Engineer: How does a binder grip a patch of mostly nonpolar helix side chains, with the polar partners largely in the surrounding loops? That is the problem at this site on bacterial L-fucose mutarotase.

The target is: MLKGIHPLISPELLMVLAAMGHGDEIAIVDANFPAESTARHTVHGVPLRMDCPAVKAVEAILTLLPVDTFDGDPVFTMQVVGDAAAIPPVVAEAKPLFDAEKASMASLERYDFYARAKECYAVVLTTELRAYGNFIIRKGVIFG

The starting 69-residue minibinder is: SYALRMARGTLDEELFFIALAMMSPEERERVIERVLKAARENGGKISPEQLESMEAFFREARRRLEAMQ

Here is the predicted structure of the unmutated complex.
């Protein structure tokens, strides 16, 4: 067993995280997200799967993925249709994880979120059943 | 492609090795063969020296993984 790798991180996901460059983005999405039709546009080309809720997936990925805090918001969420100011419970639950990274969040209208997700390196499909459990995270650099 | 990222030095090779270590022997050989095939097919973008370096990386990775068993 390899020391220091979060148990939820598969070898395929680890290869994706290893290959992502500075500024590449990864989408982490809920069970109702159109993951297959979105991921076919991404560099990886198929959804990665994590058998856990979205916040646990975010937590696991953040153990290895540095977040880009140098320019703009590195994290995007999906706006509630008809109420852009609403904060879904799943987003509120994730916020402390991003706060710990000093990573600000912005939100995107639903179809803008879909469009941005298609530009990601990969899409990670979770088992999250709460609405709007969708996140896009931009990879930063690690300074020595 | 993984081959191009290895050639350009933009792949985190430690994480990539760990990913190989998490795979079955059969799966890791399929991945290695796929990467090297892609590298040979990208001859205009990947030099003979870069290809040789990639082959050396995988020989050492195999050696390390066998020692862990």
């Amino acid at each position: 067993m390899l020391k220091g790798i979060h148990p939820l991180i598969s070898p395929e996901l680890l290869m994706v995280l290893a290959a992502m460059g500075h500024g590449d983005e990864i989408a982490i999405v809920d069970a109702n997200f159109p993951a297959e039709s979105t991921a076919r546009h991404t560099v990886h080309g198929v959804p990665l799967r994590m058998d856990c809720p979205a916040v646990k997936a975010v937590e696991a990925i953040l153990t290895l993925l540095p977040v880009d805090t140098f320019d703009g918001d590195p994290v995007f969420t999906m706006q509630v249709v008809g109420d852009a100011a609403a904060i879904p419970p799943v987003v509120a639950e994730a916020k402390p994880l991003f706060d710990a990274e000093k990573a600000s969040m912005a939100s995107l209208e639903r179809y803008d979120f879909y469009a941005r997700a298609k530009e990601c390196y990969a899409v990670v499909l979770t088992t999250e059943l709460r609405a709007y459990g969708n996140f896009i995270i931009r990879k930063g650099v690690i300074f020595g | 492609s993984y081959a191009l990222r290895m050639a350009r030095g933009t792949l985190d090779e430690e994480l990539f090795f760990i990913a190989l270590a998490m795979m079955s022997p059969e799966e890791r050989e399929r991945v290695i063969e796929r990467v090297l095939k892609a590298a040979r097919e990208n001859g205009g973008k990947i030099s003979p020296e870069q290809l040789e370096s990639m082959e050396a990386f995988f020989r050492e990775a195999r050696r390390r993984l066998e020692a862990m068993q």

Analyst: Every structure and outcome here is computed, not measured. The binder's second helix lies against target P11, L14, M15 and A18. Binder Y2 and R5 meet target A19, and binder D12 forms a backbone-to-backbone hydrogen bond with target A18.

Engineer: The first round is L15→V/M22→W, both in helix 2. L15 touches target L14, A18 and L64, and M22 touches target S10 and P11. Does the pair improve predicted recognition?

Analyst: No, it worsens sharply, and no reliable pose emerges. Valine may fall short or tryptophan may crowd the surface, but the replacements cannot be judged separately. The start remains the baseline.

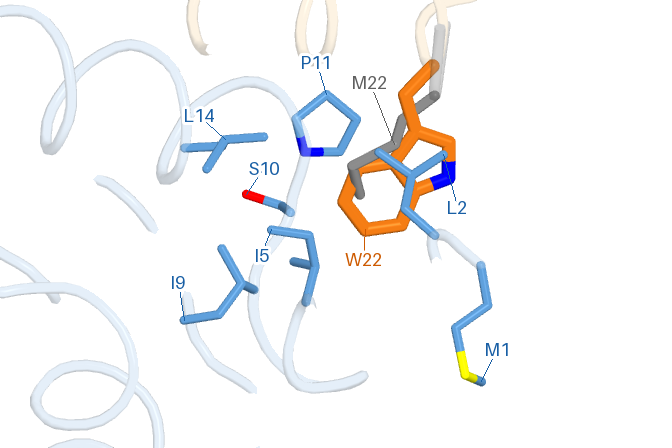
M22→W near target S10, P11 and L14, with the old side chain gray, the new one orange and target residues blue. These views use one predicted model apiece and draw its polar contacts as dashes; a bond that most other predictions lack is treated as absent in the text.

Engineer: Binder M54, in helix 4, has no steady target contact. Classify M54→V as affinity-enhancing, affinity-reducing or neutral.

Analyst: Affinity-enhancing in the prediction, so it enters the baseline. Valine makes no steady contact either, and binder L11 loses target A18. The contacts don't explain the gain.

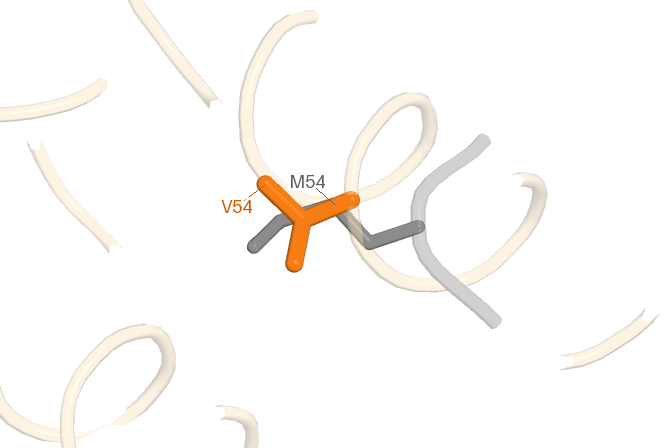
M54→V, with no target residue close enough to draw.

Engineer: Binder loop residue L11 touches target A19, while binder A19 sits against target P11, L14 and M15. Does L11→V/A19→K do anything to binding?

Analyst: Yes, it greatly weakens predicted binding, leaving no dependable placement. Lysine plausibly forces bulk and charge into a tight nonpolar spot, though valine may contribute.

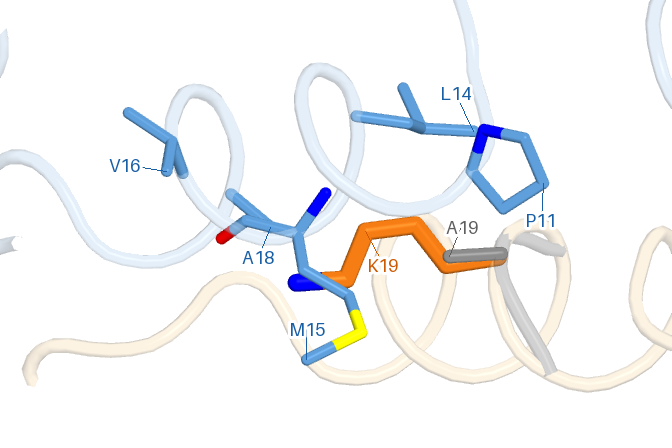
A19→K laid onto the earlier pose, near target P11, L14 and M15.

Engineer: Does L11→D alone, at that contact with target A19, improve recognition?

Analyst: No, predicted recognition is far worse, with no settled pose. A short, charged side chain is probably a poor cover for alanine's methyl group.

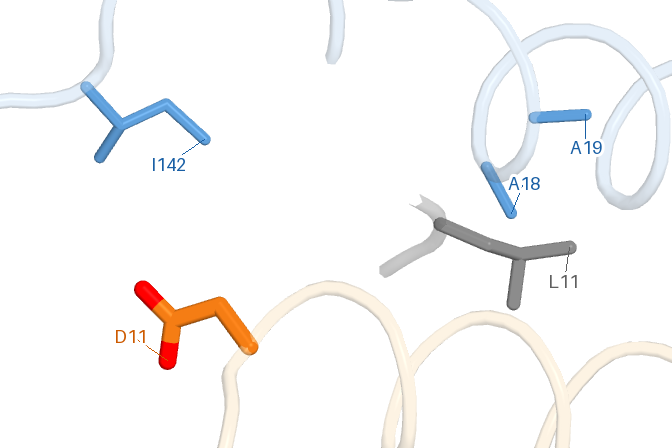
L11→D laid onto the earlier pose, near target A18, A19 and I142.

Engineer: Binder K37 and A38, in helix 3, lack steady target contacts. How would you classify K37→R/A38→E?

Analyst: Affinity-enhancing, as modelled, and both carry forward. Neither engages the target, but binder Y2 now meets target H44 and Y121, hydrogen-bonding to H44. Binder R5 leaves target A19, and binder I18 leaves target I5. The benefit may come from an indirect shift in seating, and neither replacement can take sole credit.

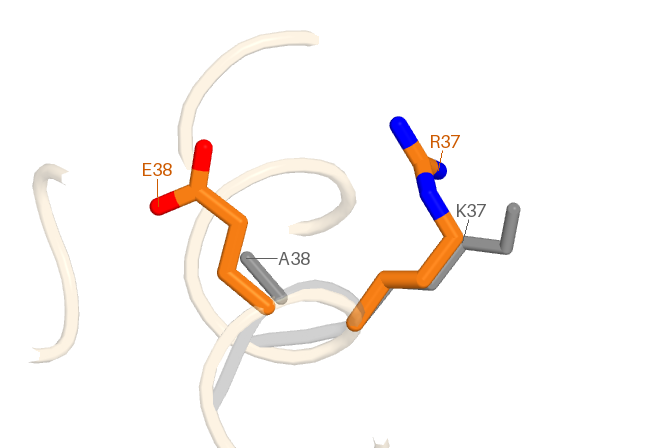
K37→R/A38→E, with the old binder laid onto the new pose and no target residue near enough to draw.

Engineer: Binder S1 only grazes target V43 and Y121. Does S1→M affect binding at all?

Analyst: Yes, it weakens predicted binding. Methionine rests on target V43, and binder R5 and I18 regain their earlier contacts, but Y2 loses target H44 and Y121. That exchange appears unfavorable.

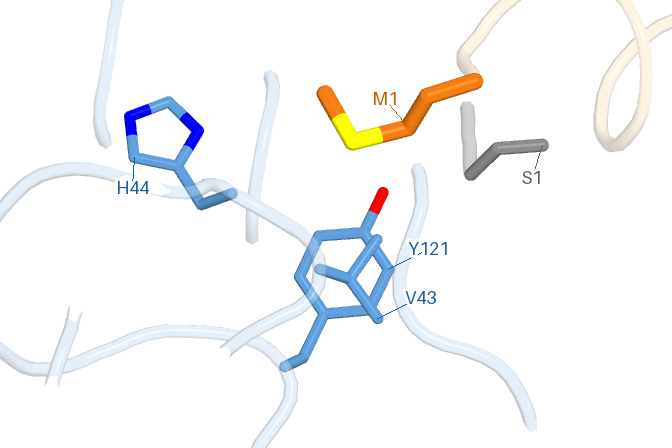
S1→M near target V43, H44 and Y121.

Engineer: In the baseline, R5 of helix 1 forms a salt bridge with target D24 and leans on target Y121. Does R5→M improve recognition?

Analyst: No, computed recognition falls steeply, without a convincing pose. Methionine keeps much of the bulk but cannot pair with aspartate, which may be the trouble.

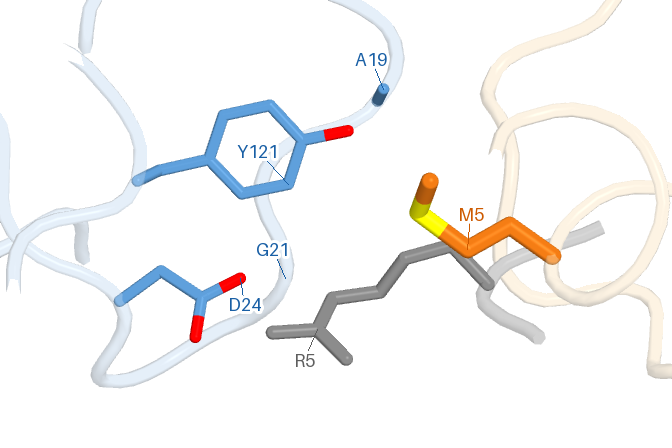
R5→M near target A19, G21, D24 and Y121.

Engineer: Binder F16, in helix 2, covers target M15 and A18. Classify F16→M.

Analyst: Strongly affinity-reducing, by prediction. Methionine keeps target M15 but loses A18, although binder I18 gains target L14. A flexible chain probably cannot reproduce the ring's broad face.

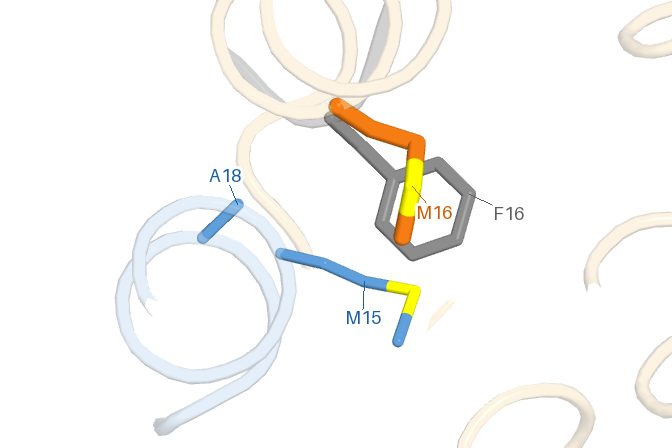
F16→M beside target M15 and A18.

Engineer: Does F16→L, over those same two target residues, do anything to binding?

Analyst: Yes, modelled binding weakens, though less drastically. Leucine also keeps only target M15. Binder Y2 loses target H44 and Y121, while R5 and I18 recover their earlier contacts. Being nonpolar seems insufficient without the ring's shape.

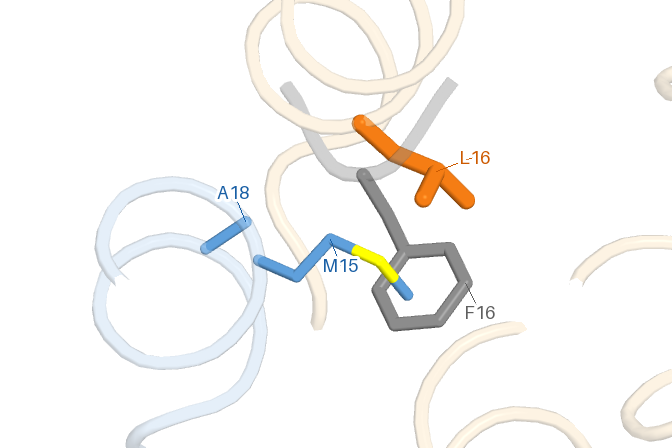
F16→L beside target M15 and A18.

Engineer: Binder Y2, in helix 1, touches target M15, A19, H44 and Y121 and hydrogen-bonds to H44. Does Y2→E improve recognition?

Analyst: No, it is predicted to be much worse, with no trustworthy pose. Glutamate can accept hydrogen bonds, but probably cannot replace an aromatic ring spanning the target's helix and loops.

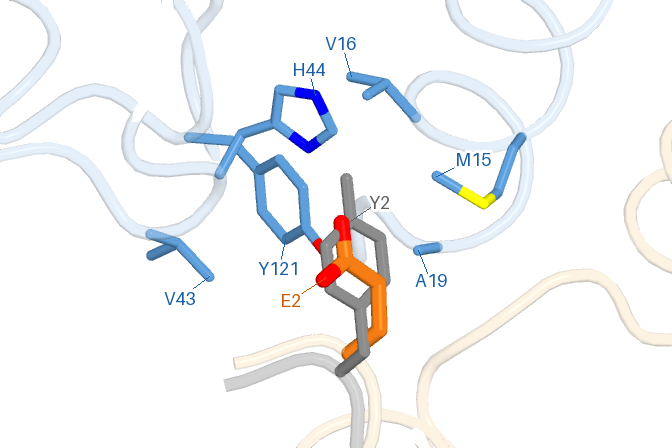
Y2→E among target M15, A19, H44 and Y121.

Engineer: Binder A19, in helix 2, now nestles against target L14 and M15. Where does A19→L fall: enhancing, reducing or neutral?

Analyst: It greatly reduces expected affinity, and the placement becomes uncertain. Together with the lysine variant, this suggests room for only a small side chain.

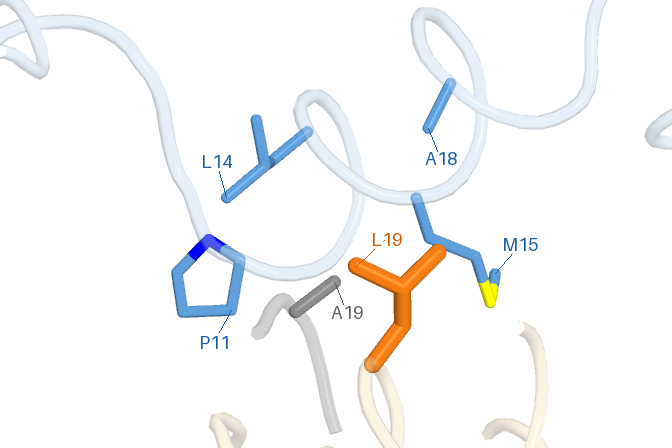
A19→L near target P11, L14, M15 and A18.

Engineer: Binder R5 contacts target D24 and Y121, and loop residue D12 touches target A18 and bonds to its backbone. Does R5→H/D12→I change binding?

Analyst: Yes, predicted binding is far weaker, with no clear pose. Histidine may miss the salt bridge, or branched isoleucine may distort the loop. The pair doesn't tell us which.

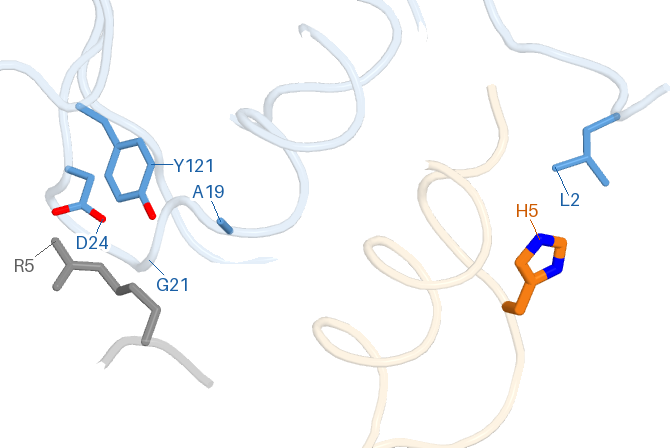
R5→H laid onto the earlier pose, near target A19, D24 and Y121.

Engineer: Binder D12 and F16 both touch target A18, and F16 also covers target M15. Does D12→S/F16→N improve recognition?

Analyst: No, modelled recognition deteriorates badly, and no firm pose appears. Losing the ring could suffice, given the other F16 variants, but serine's share is unknown.

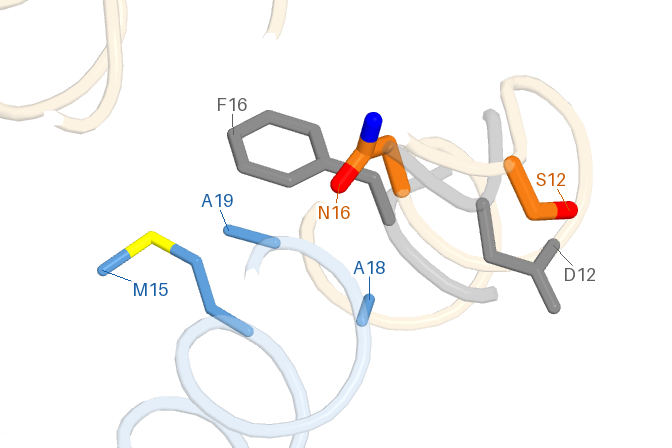
D12→S/F16→N laid onto the earlier pose, near target M15, A18 and A19.

Engineer: Classify R5→Y/D12→S, which replaces the arginine at target D24 and Y121 and the aspartate at target A18.

Analyst: Heavily affinity-reducing in the prediction, with the pose unresolved. Tyrosine may be too bulky. Serine can still make a backbone bond in principle, but might support the loop differently.

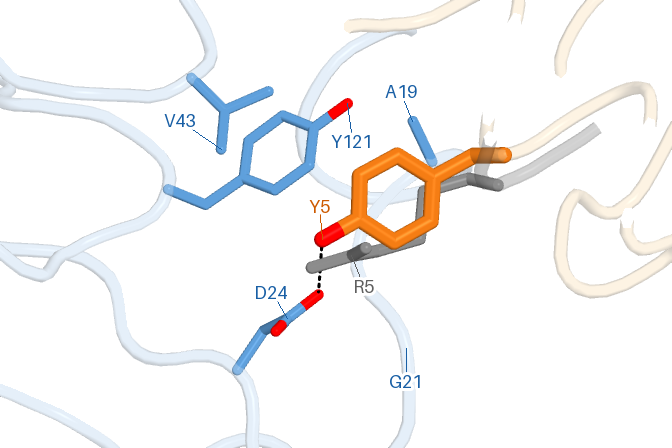
R5→Y near target A19, D24, V43 and Y121.

Engineer: Binder S1 brushes target V43 and Y121, while R34 in helix 3 hydrogen-bonds to the backbone of target V43 and H44. Does S1→L/R34→Q do anything to binding?

Analyst: Yes, computed binding weakens greatly. Leucine touches target V43, glutamine holds no steady contact, and binder Y2, R5 and I18 shift as with S1→M. Losing arginine's bonds may add to the cost of a larger first residue, though that effect isn't isolated.

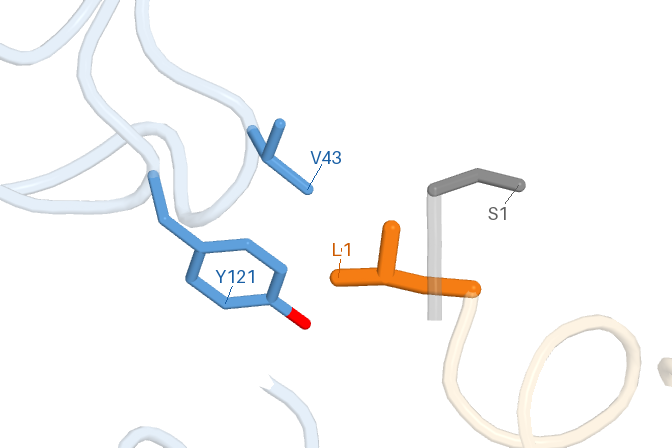
S1→L beside target V43 and Y121.

Engineer: R5→A removes most of the side chain that meets target D24 and Y121. Does it improve recognition?

Analyst: Yes, predicted recognition improves, and this becomes the baseline. Alanine only skims target A19 and Y121. Binder Y2 stops packing against target H44 but keeps the hydrogen bond. The salt bridge thus looks dispensable. Perhaps a long side chain carries a cost here that arginine's charge partly repays and methionine cannot.

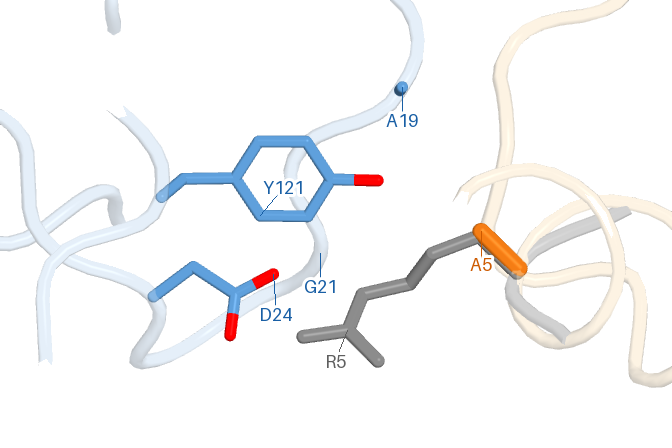
R5→A near target A19, G21, D24 and Y121.

Engineer: Binder M23, in the loop after helix 2, lies on target P11 and M15. Classify M23→R.

Analyst: Severely affinity-reducing, as computed, with no secure pose. Burying a charge against proline and methionine is probably costly.

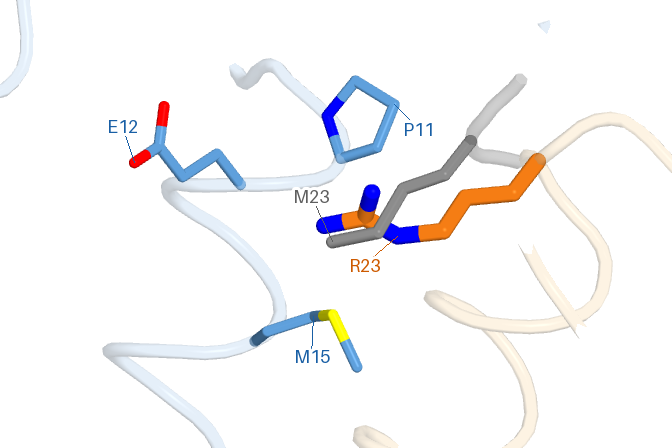
M23→R near target P11, E12 and M15.

Engineer: Does M23→T, at that same contact with target P11 and M15, affect binding?

Analyst: Yes, it weakens predicted binding. Threonine hardly reaches either residue. Binder I18 gains target L14 and binder A19 gains target P11, but Y2 loses target Y121 and its bond to H44, and R34 loses its bond to target V43. Methionine's nonpolar reach may help seat the whole interface.

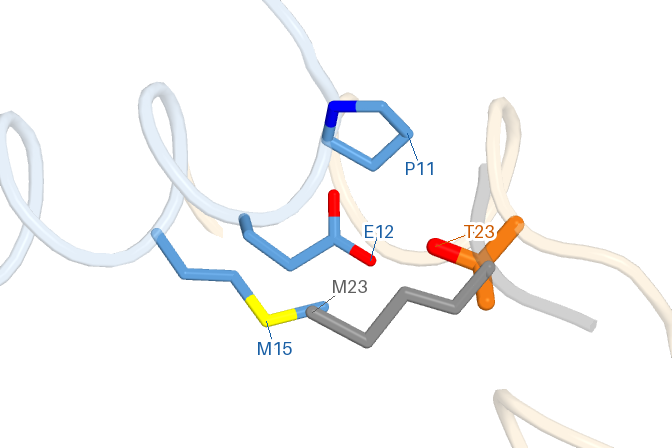
M23→T near target P11, E12 and M15.

Engineer: Binder Y2 touches target M15, A19 and Y121 and bonds to H44, while F16 covers target M15 and A18. Does Y2→F/F16→L improve recognition?

Analyst: No, predicted recognition is far worse, with no reliable placement. F16→L alone costs less on an earlier baseline, which hints that tyrosine's hydroxyl matters without proving it.

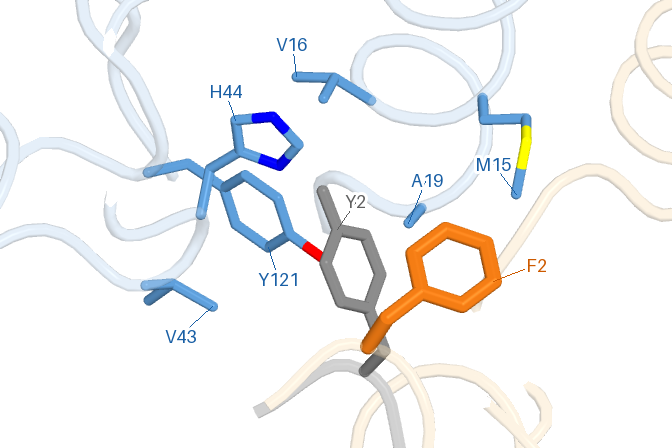
Y2→F among target M15, A19, H44 and Y121.

Engineer: Which design ranks highest overall?

Analyst: The one carrying R5→A/K37→R/A38→E/M54→V. Its predicted binding is far better than the start's, and its interface is modelled with confidence.

Its sequence is: SYALAMARGTLDEELFFIALAMMSPEERERVIERVLREARENGGKISPEQLESVEAFFREARRRLEAMQ

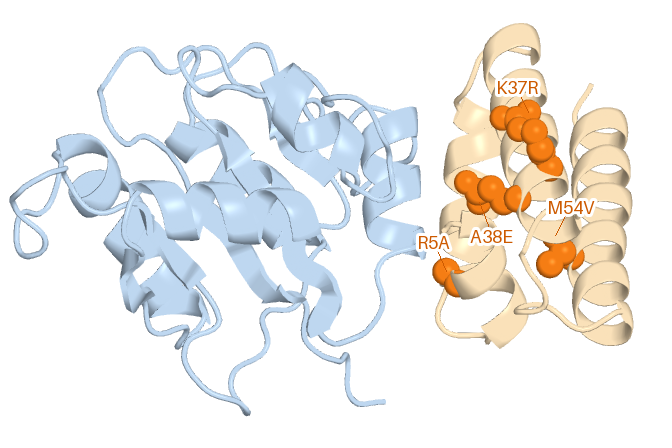
The final complex, with the target pale blue, the binder pale orange and side chains that differ from the start as orange spheres.

Engineer: So what does this target want from a binder?

Analyst: The predictions favor a closely fitted nonpolar cover around target M15: aromatic F16, small A19 and long, uncharged M23 on the binder, joined by V31. Binder L11, L15, I18 and M22 extend that cover over target L2, P11, L14, A18 and A19.

At the edges, they favor a tyrosine at position 2 that both packs and bonds to target H44. The best design also keeps binder D12's backbone bond to target A18 and R34's bonds to the backbone of target V43 and H44, though neither position is varied alone.

Small residues fare best at binder positions 1 and 5, and the replacements at 37, 38 and 54 come with gains despite making no steady contact. The predictions disfavor charge on the nonpolar patch, bulk at binder position 19, a short polar residue at 23, and loss of the aromatic ring at 2 or 16.